# Nanobody mutants against a DUF2019 protein

The target is a DUF2019 domain-containing protein from Bacillaceae. The site lies on its helices and mixes nonpolar side chains with polar and charged ones.

Target sequence: MDERVNKFKEIAKKRWEYLNNDDSTKGNKYYDELLSIAKDLHSENKLHELCVLLENENIGVQFESASKLLTLSIDKVVKTLETITEKKGTLPFSAKMTLRQWRAGNLKF

The binder is a 115-residue nanobody with this starting sequence: QLQLVESGGGLVQAGGSMRLSCAASRNIDNYEMGWHRQAPGKQRELVAKIFDTSTSYADSVKGRFTISRDNTKNTVYLQMNSLKVEDTAVYYCAALDAAILYLYWGQGTQVTVSS

In silico complex, binder last:
Amino acid sequence: MDERVNKFKEIAKKRWEYLNNDDSTKGNKYYDELLSIAKDLHSENKLHELCVLLENENIGVQFESASKLLTLSIDKVVKTLETITEKKGTLPFSAKMTLRQWRAGNLKF
Amino acid sequence: QLQLVESGGGLVQAGGSMRLSCAASRNIDNYEMGWHRQAPGKQRELVAKIFDTSTSYADSVKGRFTISRDNTKNTVYLQMNSLKVEDTAVYYCAALDAAILYLYWGQGTQVTVSS
Repeated sequence: MDERVNKFKEIAKKRWEYLNNDDSTKGNKYYDELLSIAKDLHSENKLHELCVLLENENIGVQFESASKLLTLSIDKVVKTLETITEKKGTLPFSAKMTLRQWRAGNLKF
Repeated sequence: QLQLVESGGGLVQAGGSMRLSCAASRNIDNYEMGWHRQAPGKQRELVAKIFDTSTSYADSVKGRFTISRDNTKNTVYLQMNSLKVEDTAVYYCAALDAAILYLYWGQGTQVTVSS
């Protein structure tokens, strides 16, 4: 397993902590880092290695990994986001919007 | 990237009114739009925000300021009435992408309220 999978996980945890404390500016920094990691893994044909994170205990890790994995058209990824939407709060709302935009062809990660 | 351009700032006497505009470079339907301000030597603070039809305001501006948007023009407005010297600040338009929780900022417009 690529060591960047663990790095992705740790950054996703940090991003979720900042978003929960209404620090969207620091959340942006970590989003950019997560996207960079995902793009590097994708260019090396390793993006699928993030799939181990879909069942992580941290809902923010689940959301971030699932969002980047959408491009691989894996049924489990969509189901992960759908499960998140069944809860209440900011992240469930974001998962709902992500799925809506993806299904409309309007979302690119 | 989403680009935001503020306009409408300037000099106004206390008790006066002013309307700020924020033009977005693309559709804003899925964004939480807001106005923030930063007075000299102070931290940037939220003034007002709007998502869908819901609005909220800082206590210091309730009843005096109104946020609105026109999605057909991709524009958000801040109507500021009964202005006080304390309202002097650079006003920034902000857009939060609700799908990814990503925040975009404009460059700001100066509002100066003189007594």

Numbering is sequential along each chain and follows no antibody scheme. At the start, binder residues 98 to 103 in the CDR3 loop make most of the contacts, while N30 in CDR1 touches target M97 and F51 in CDR2 touches target F93. All structures, and all verdicts on whether binding rises, falls or holds steady, are computed rather than measured. Each mutant is built from and compared with the working design, the best one so far.

## D52->E

What happens to binding in the D52->E mutant? It is predicted to rise sharply.

Binder D52, in CDR2, has no lasting contact with the target, whereas E52 forms a salt bridge with target R100. The extra methylene probably brings the same negative charge within reach of the arginine. Binder A98 loses its contact with target F93, but the mutant still becomes the working design.

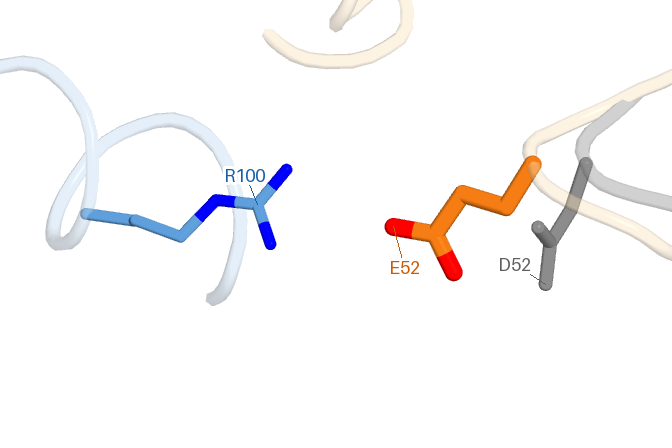
D52->E is shown with target R100, with the old side chain gray, the new one orange and target residues blue. Dashes in these pictures mark polar contacts in a single prediction; the discussion ignores those that don't recur across predictions.

## L101->A

Does L101->A damage binding to the target? It does; predicted binding suffers badly.

In CDR3, L101 rests against target L19, T90 and S94, and its backbone hydrogen-bonds to target R15. With alanine, the binder cannot be placed reliably, so the new contacts are unknown. The loop, with its present sequence, may depend on leucine's bulk to settle. The working design keeps L101.

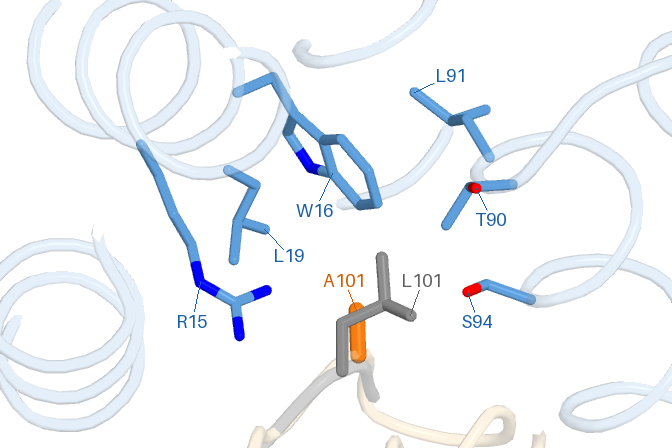
L101->A is shown with target R15, W16, L19, T90, L91 and S94.

## A99->T

True or false: the A99->T mutant binds less tightly than the working design? True, it is expected to bind far less tightly.

A99 in CDR3 fits against target M97 and T98 and makes a backbone hydrogen bond to T98. Threonine retains only the M97 contact. Elsewhere, binder L101 loses target T90, and binder Y102 loses target D32. Binder E32 and E52 gain contact with target F93, and E52 pairs with target K96, without making up the loss. The branched side chain may be too large here, so A99 stays.

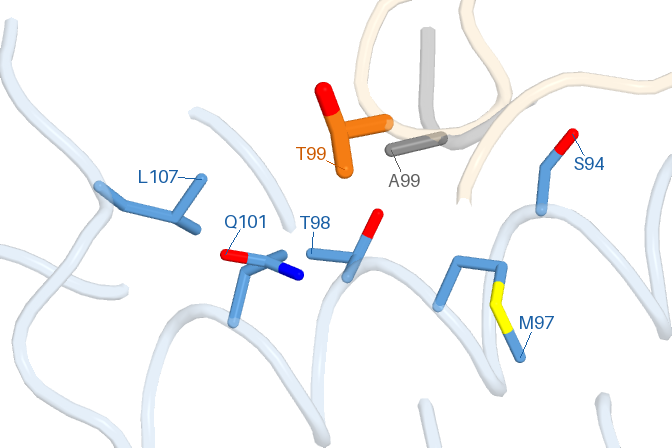
A99->T is shown with target S94, M97, T98, Q101 and L107.

## A98->R + L103->E

Is A98->R + L103->E an upgrade over the working design? No, it is a large downgrade in predicted binding.

A98 touches target M97 and L103 touches target S24, while their backbones hydrogen-bond to target S94 and N28, respectively. The mutant yields no dependable model of the complex. Placing charges at close contacts could be costly, but neither CDR3 mutation can be blamed individually. Both are dropped.

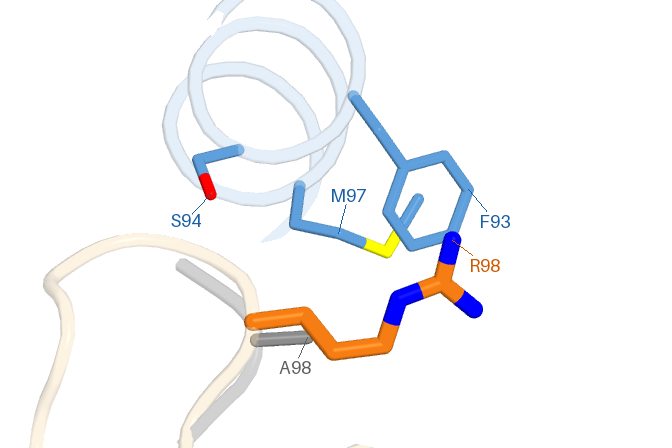
A98->R is shown with target F93, S94 and M97, with the mutant laid onto the earlier design's pose.

## Y102->L

Could Y102->L give the binder a tighter hold on the target? No, the computed hold is much looser.

Y102 in CDR3 lies against target N28, Y31 and D32 and hydrogen-bonds to D32. Leucine is shorter and lacks a polar tip, which may explain why no convincing binding arrangement emerges. The tyrosine is retained.

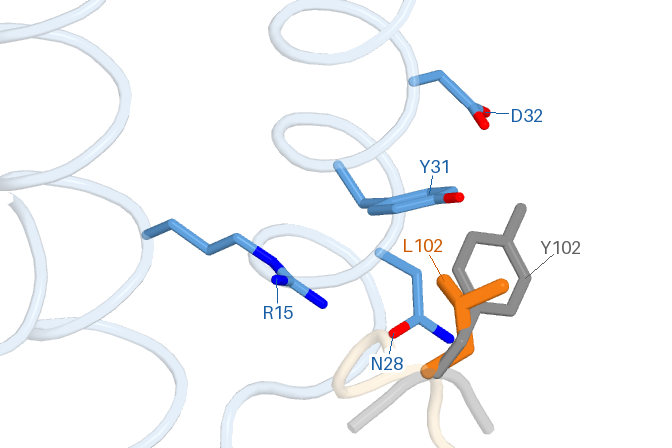
Y102->L is shown with target R15, N28, Y31 and D32.

## F51->H

What happens to binding with F51->H? It is predicted to fall steeply.

Binder F51 makes a nonpolar contact with target F93, while the histidine mutant has no trustworthy placement. A smaller, more polar ring is presumably a poorer partner for the target's phenylalanine. F51 remains.

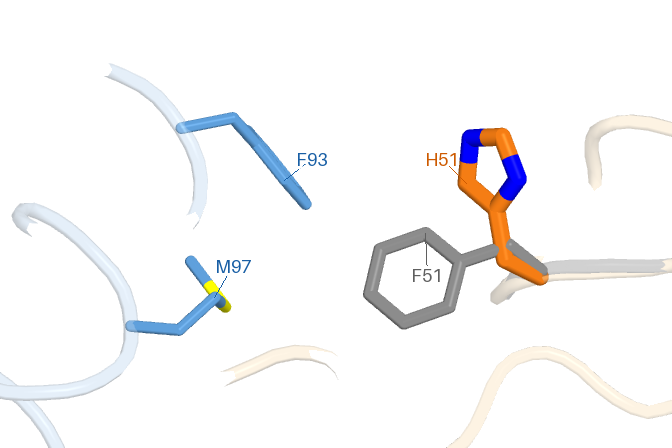
F51->H is shown with target F93 and M97, with the mutant superimposed on the earlier design's pose.

## A99->V

Does A99->V harm binding? It does; modelled binding suffers greatly.

Valine preserves alanine's contacts with target M97 and T98, including the backbone hydrogen bond, so the contacts do not explain the loss. Valine and threonine both branch next to the backbone and both fare poorly, suggesting that shape matters more here than polarity. The working design keeps A99.

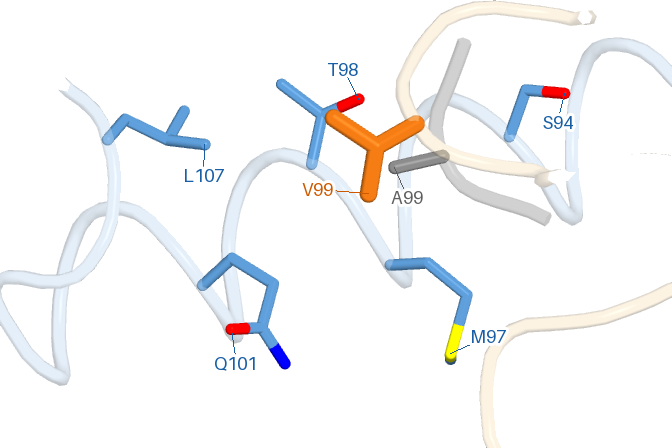
A99->V is shown with target S94, M97, T98, Q101 and L107.

## I100->T + L103->Y

True or false: the I100->T + L103->Y mutant binds less tightly than the working design? False; it is predicted to bind more tightly.

Both CDR3 positions keep their partners. Residue 100 touches target Y31 and residue 103 touches target S24, with backbone hydrogen bonds to target R15 and N28, respectively. These unchanged contacts reveal neither the cause of the gain nor which mutation supplies it. Both join E52 in the working design.

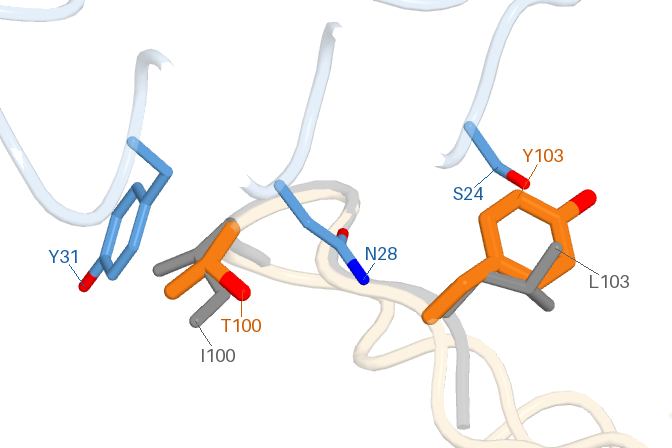
I100->T + L103->Y is shown with target S24, N28 and Y31.

## F51->N + L101->I

Is F51->N + L101->I an upgrade for binding? No, it is computed to be a major downgrade.

Binder F51 now contacts target F93 and M97, and binder L101 contacts target W16, L19, T90 and S94 while bonding to R15. The mutant's position on the target is uncertain. Losing the phenyl ring is a plausible cause, given F51->H, but isoleucine's different branching may also contribute. Neither mutation is kept.

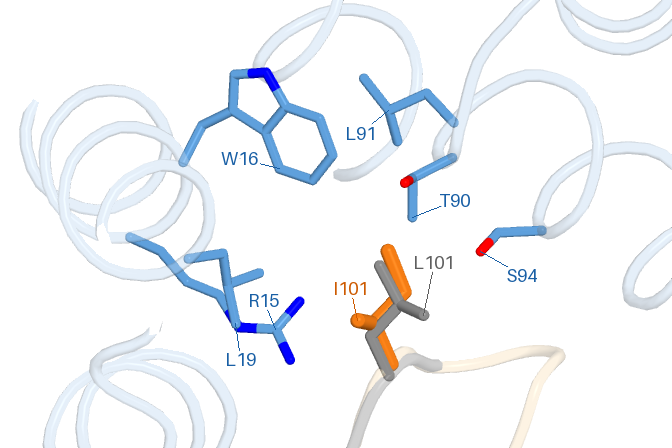
L101->I is shown with target R15, W16, L19, T90, L91 and S94.

## Y102->R

Could Y102->R tighten the binder's hold? No, a looser hold is expected.

Arginine still lies against target N28 and Y31, and it replaces tyrosine's packing and hydrogen bond at target D32 with a salt bridge. Binder L101 also loses touch with target W16. The setback is smaller than with Y102->L, which suggests that a polar partner for D32 helps but the aromatic ring fits better. Y102 stays.

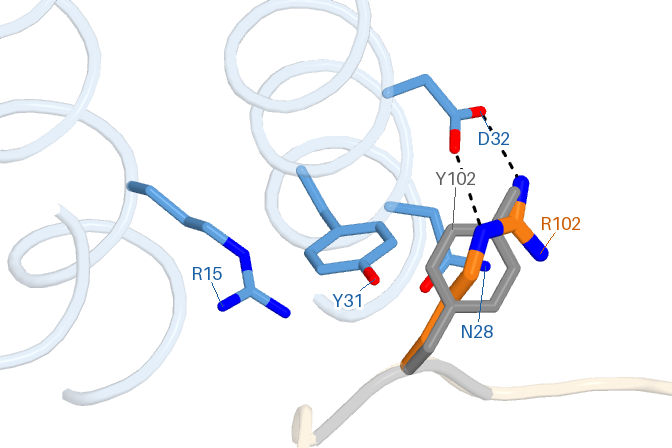
Y102->R is shown with target R15, N28, Y31 and D32.

## D97->P

What happens to binding in the D97->P mutant? It is predicted to drop a long way.

Neither residue at this CDR3 position makes a persistent target contact. Binder W105 gains a hydrogen bond to target S24, and binder N30 loses contact with target Q101, which hardly accounts for so large an effect. Proline restricts the backbone and removes a charge, so it may disturb the loop's preferred shape. D97 is retained.

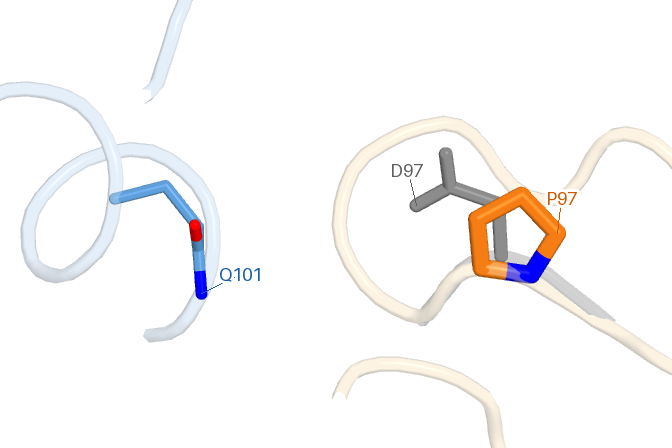
D97->P is shown with target Q101.

## L101->A

Does L101->A damage binding in the current working design? It doesn't; predicted binding improves.

Alanine keeps the backbone hydrogen bond to target R15 and the contact with W16, while giving up L19, T90 and S94. Meanwhile, binder A98 gains contact with target F93, and the binder's framework residue W105 hydrogen-bonds to target S24.

This mutant differs from the earlier L101->A mutant only in carrying T100 and Y103. With those neighbours, a smaller side chain may let the loop settle more favorably. A101 enters the working design.

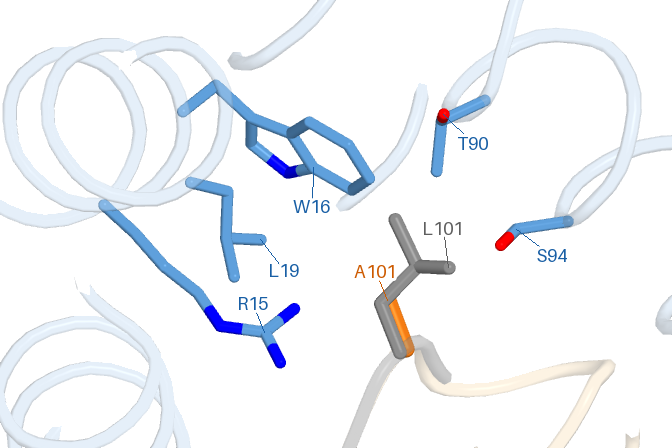
L101->A is shown with target R15, W16, L19, T90 and S94.

## T100->I

True or false: the T100->I mutant binds less tightly than the working design? False; computed binding is roughly equal.

Both residues touch target Y31 and bond to target R15 through the backbone. Their equivalence hints that Y103 supplies the earlier paired gain, although position 101 has changed since that comparison. T100 stays.

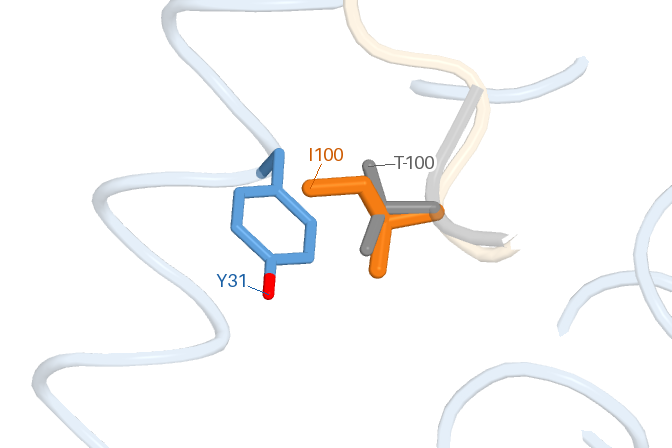
T100->I is shown with target Y31.

## E52->Y + T100->Y

Is E52->Y + T100->Y an upgrade over the working design? No, it is a severe downgrade in modelled binding.

Y52 loses the salt bridge to target R100 and finds no stable partner. The binder sits differently, with its residue 100 leaving target R15 and Y31 for L35, K39 and F109. The lost charge, the added bulk or both could be responsible. Neither mutation is carried forward.

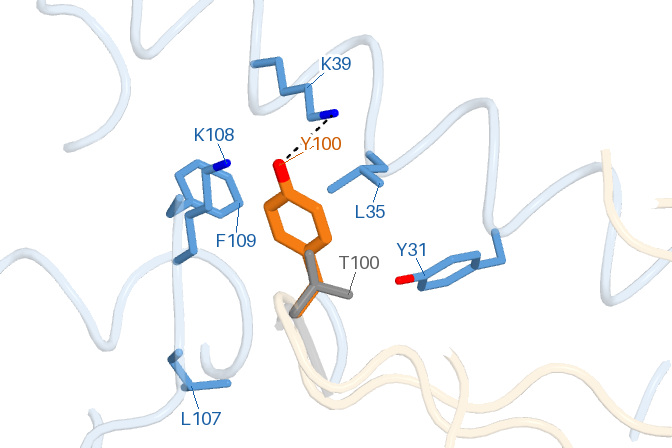
T100->Y is shown with target Y31, L35, K39, L107, K108 and F109, with the old binder laid onto the new pose.

## A98->G

Could A98->G give a tighter hold on the target? No, the predicted hold is far looser.

A98 nestles against target F93 and M97. Glycine keeps the backbone hydrogen bond to target S94 but loses both nonpolar contacts, and the binder shifts. Alanine's methyl group probably fills a small space and limits the loop's flexibility. A98 remains.

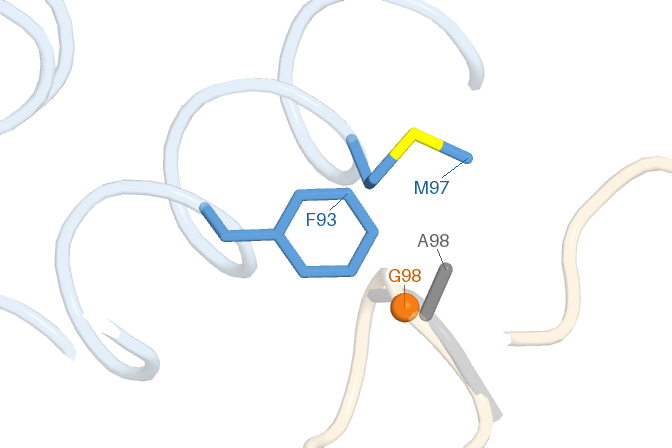
A98->G is shown with target F93 and M97.

## L96->R

What happens to binding with L96->R? It is expected to go up.

L96 in CDR3 has no consistent target contact. Arginine hydrogen-bonds to the backbone of target T90 and to target S94, probably because its long side chain carries hydrogen-bond donors to a surface that leucine cannot engage. R96 joins the working design.

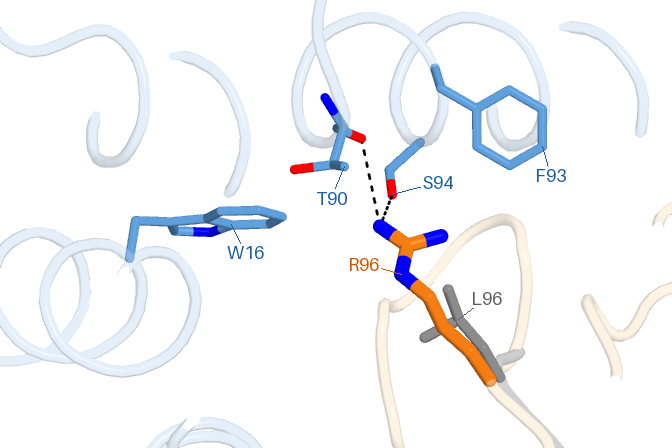
L96->R is shown with target W16, T90, F93 and S94.

## D52->E + L96->R + I100->T + L101->A + L103->Y

The best design overall combines these mutations and is predicted to bind far better than the starting nanobody.

Its sequence is: QLQLVESGGGLVQAGGSMRLSCAASRNIDNYEMGWHRQAPGKQRELVAKIFETSTSYADSVKGRFTISRDNTKNTVYLQMNSLKVEDTAVYYCAARDAATAYYYWGQGTQVTVSS

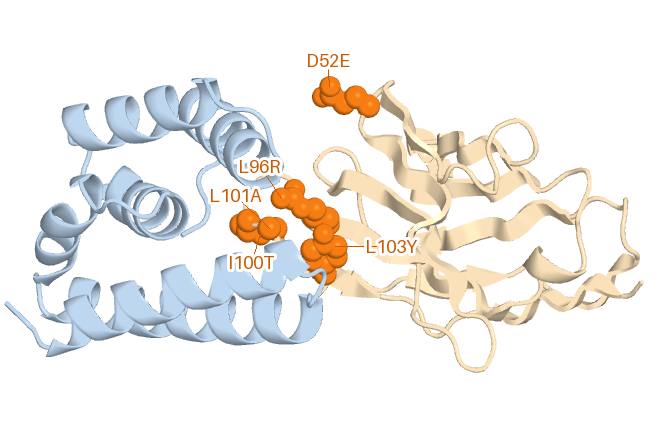
The whole final complex is shown with the target pale blue, the binder pale orange and the side chains that differ from the start as orange spheres.

## What this target wants from a binder

In the confidently modelled final complex, CDR3 carries most of the interface. The backbones of binder A98, A99 and Y103 hydrogen-bond to target S94, T98 and N28, respectively, and those of T100 and A101 bond to target R15. The predictions favor alanine at 98 and 99, against the target's F93, M97 and T98 surface. Position 100 accepts threonine or isoleucine beside target Y31. Alanine at 101 is favored with T100 and Y103 present, whereas leucine is much preferred alongside I100 and L103.

Around this core, the predictions favor phenylalanine at binder position 51 for target F93 and M97, glutamate at 52 for target R100, and arginine at 96 for target T90 and S94. They favor tyrosine at 102 for target N28, Y31 and D32. Tyrosine at 103, which ends up against target L19 and S24, also appears suitable, though it is never tested alone.

The predictions argue against polar replacements at binder position 51, proline at 97, glycine at 98, branched side chains at 99, and leucine or arginine at 102. Charges at 98 and 103, and tyrosines at 52 and 100, are disfavored as pairs, with their separate effects unknown.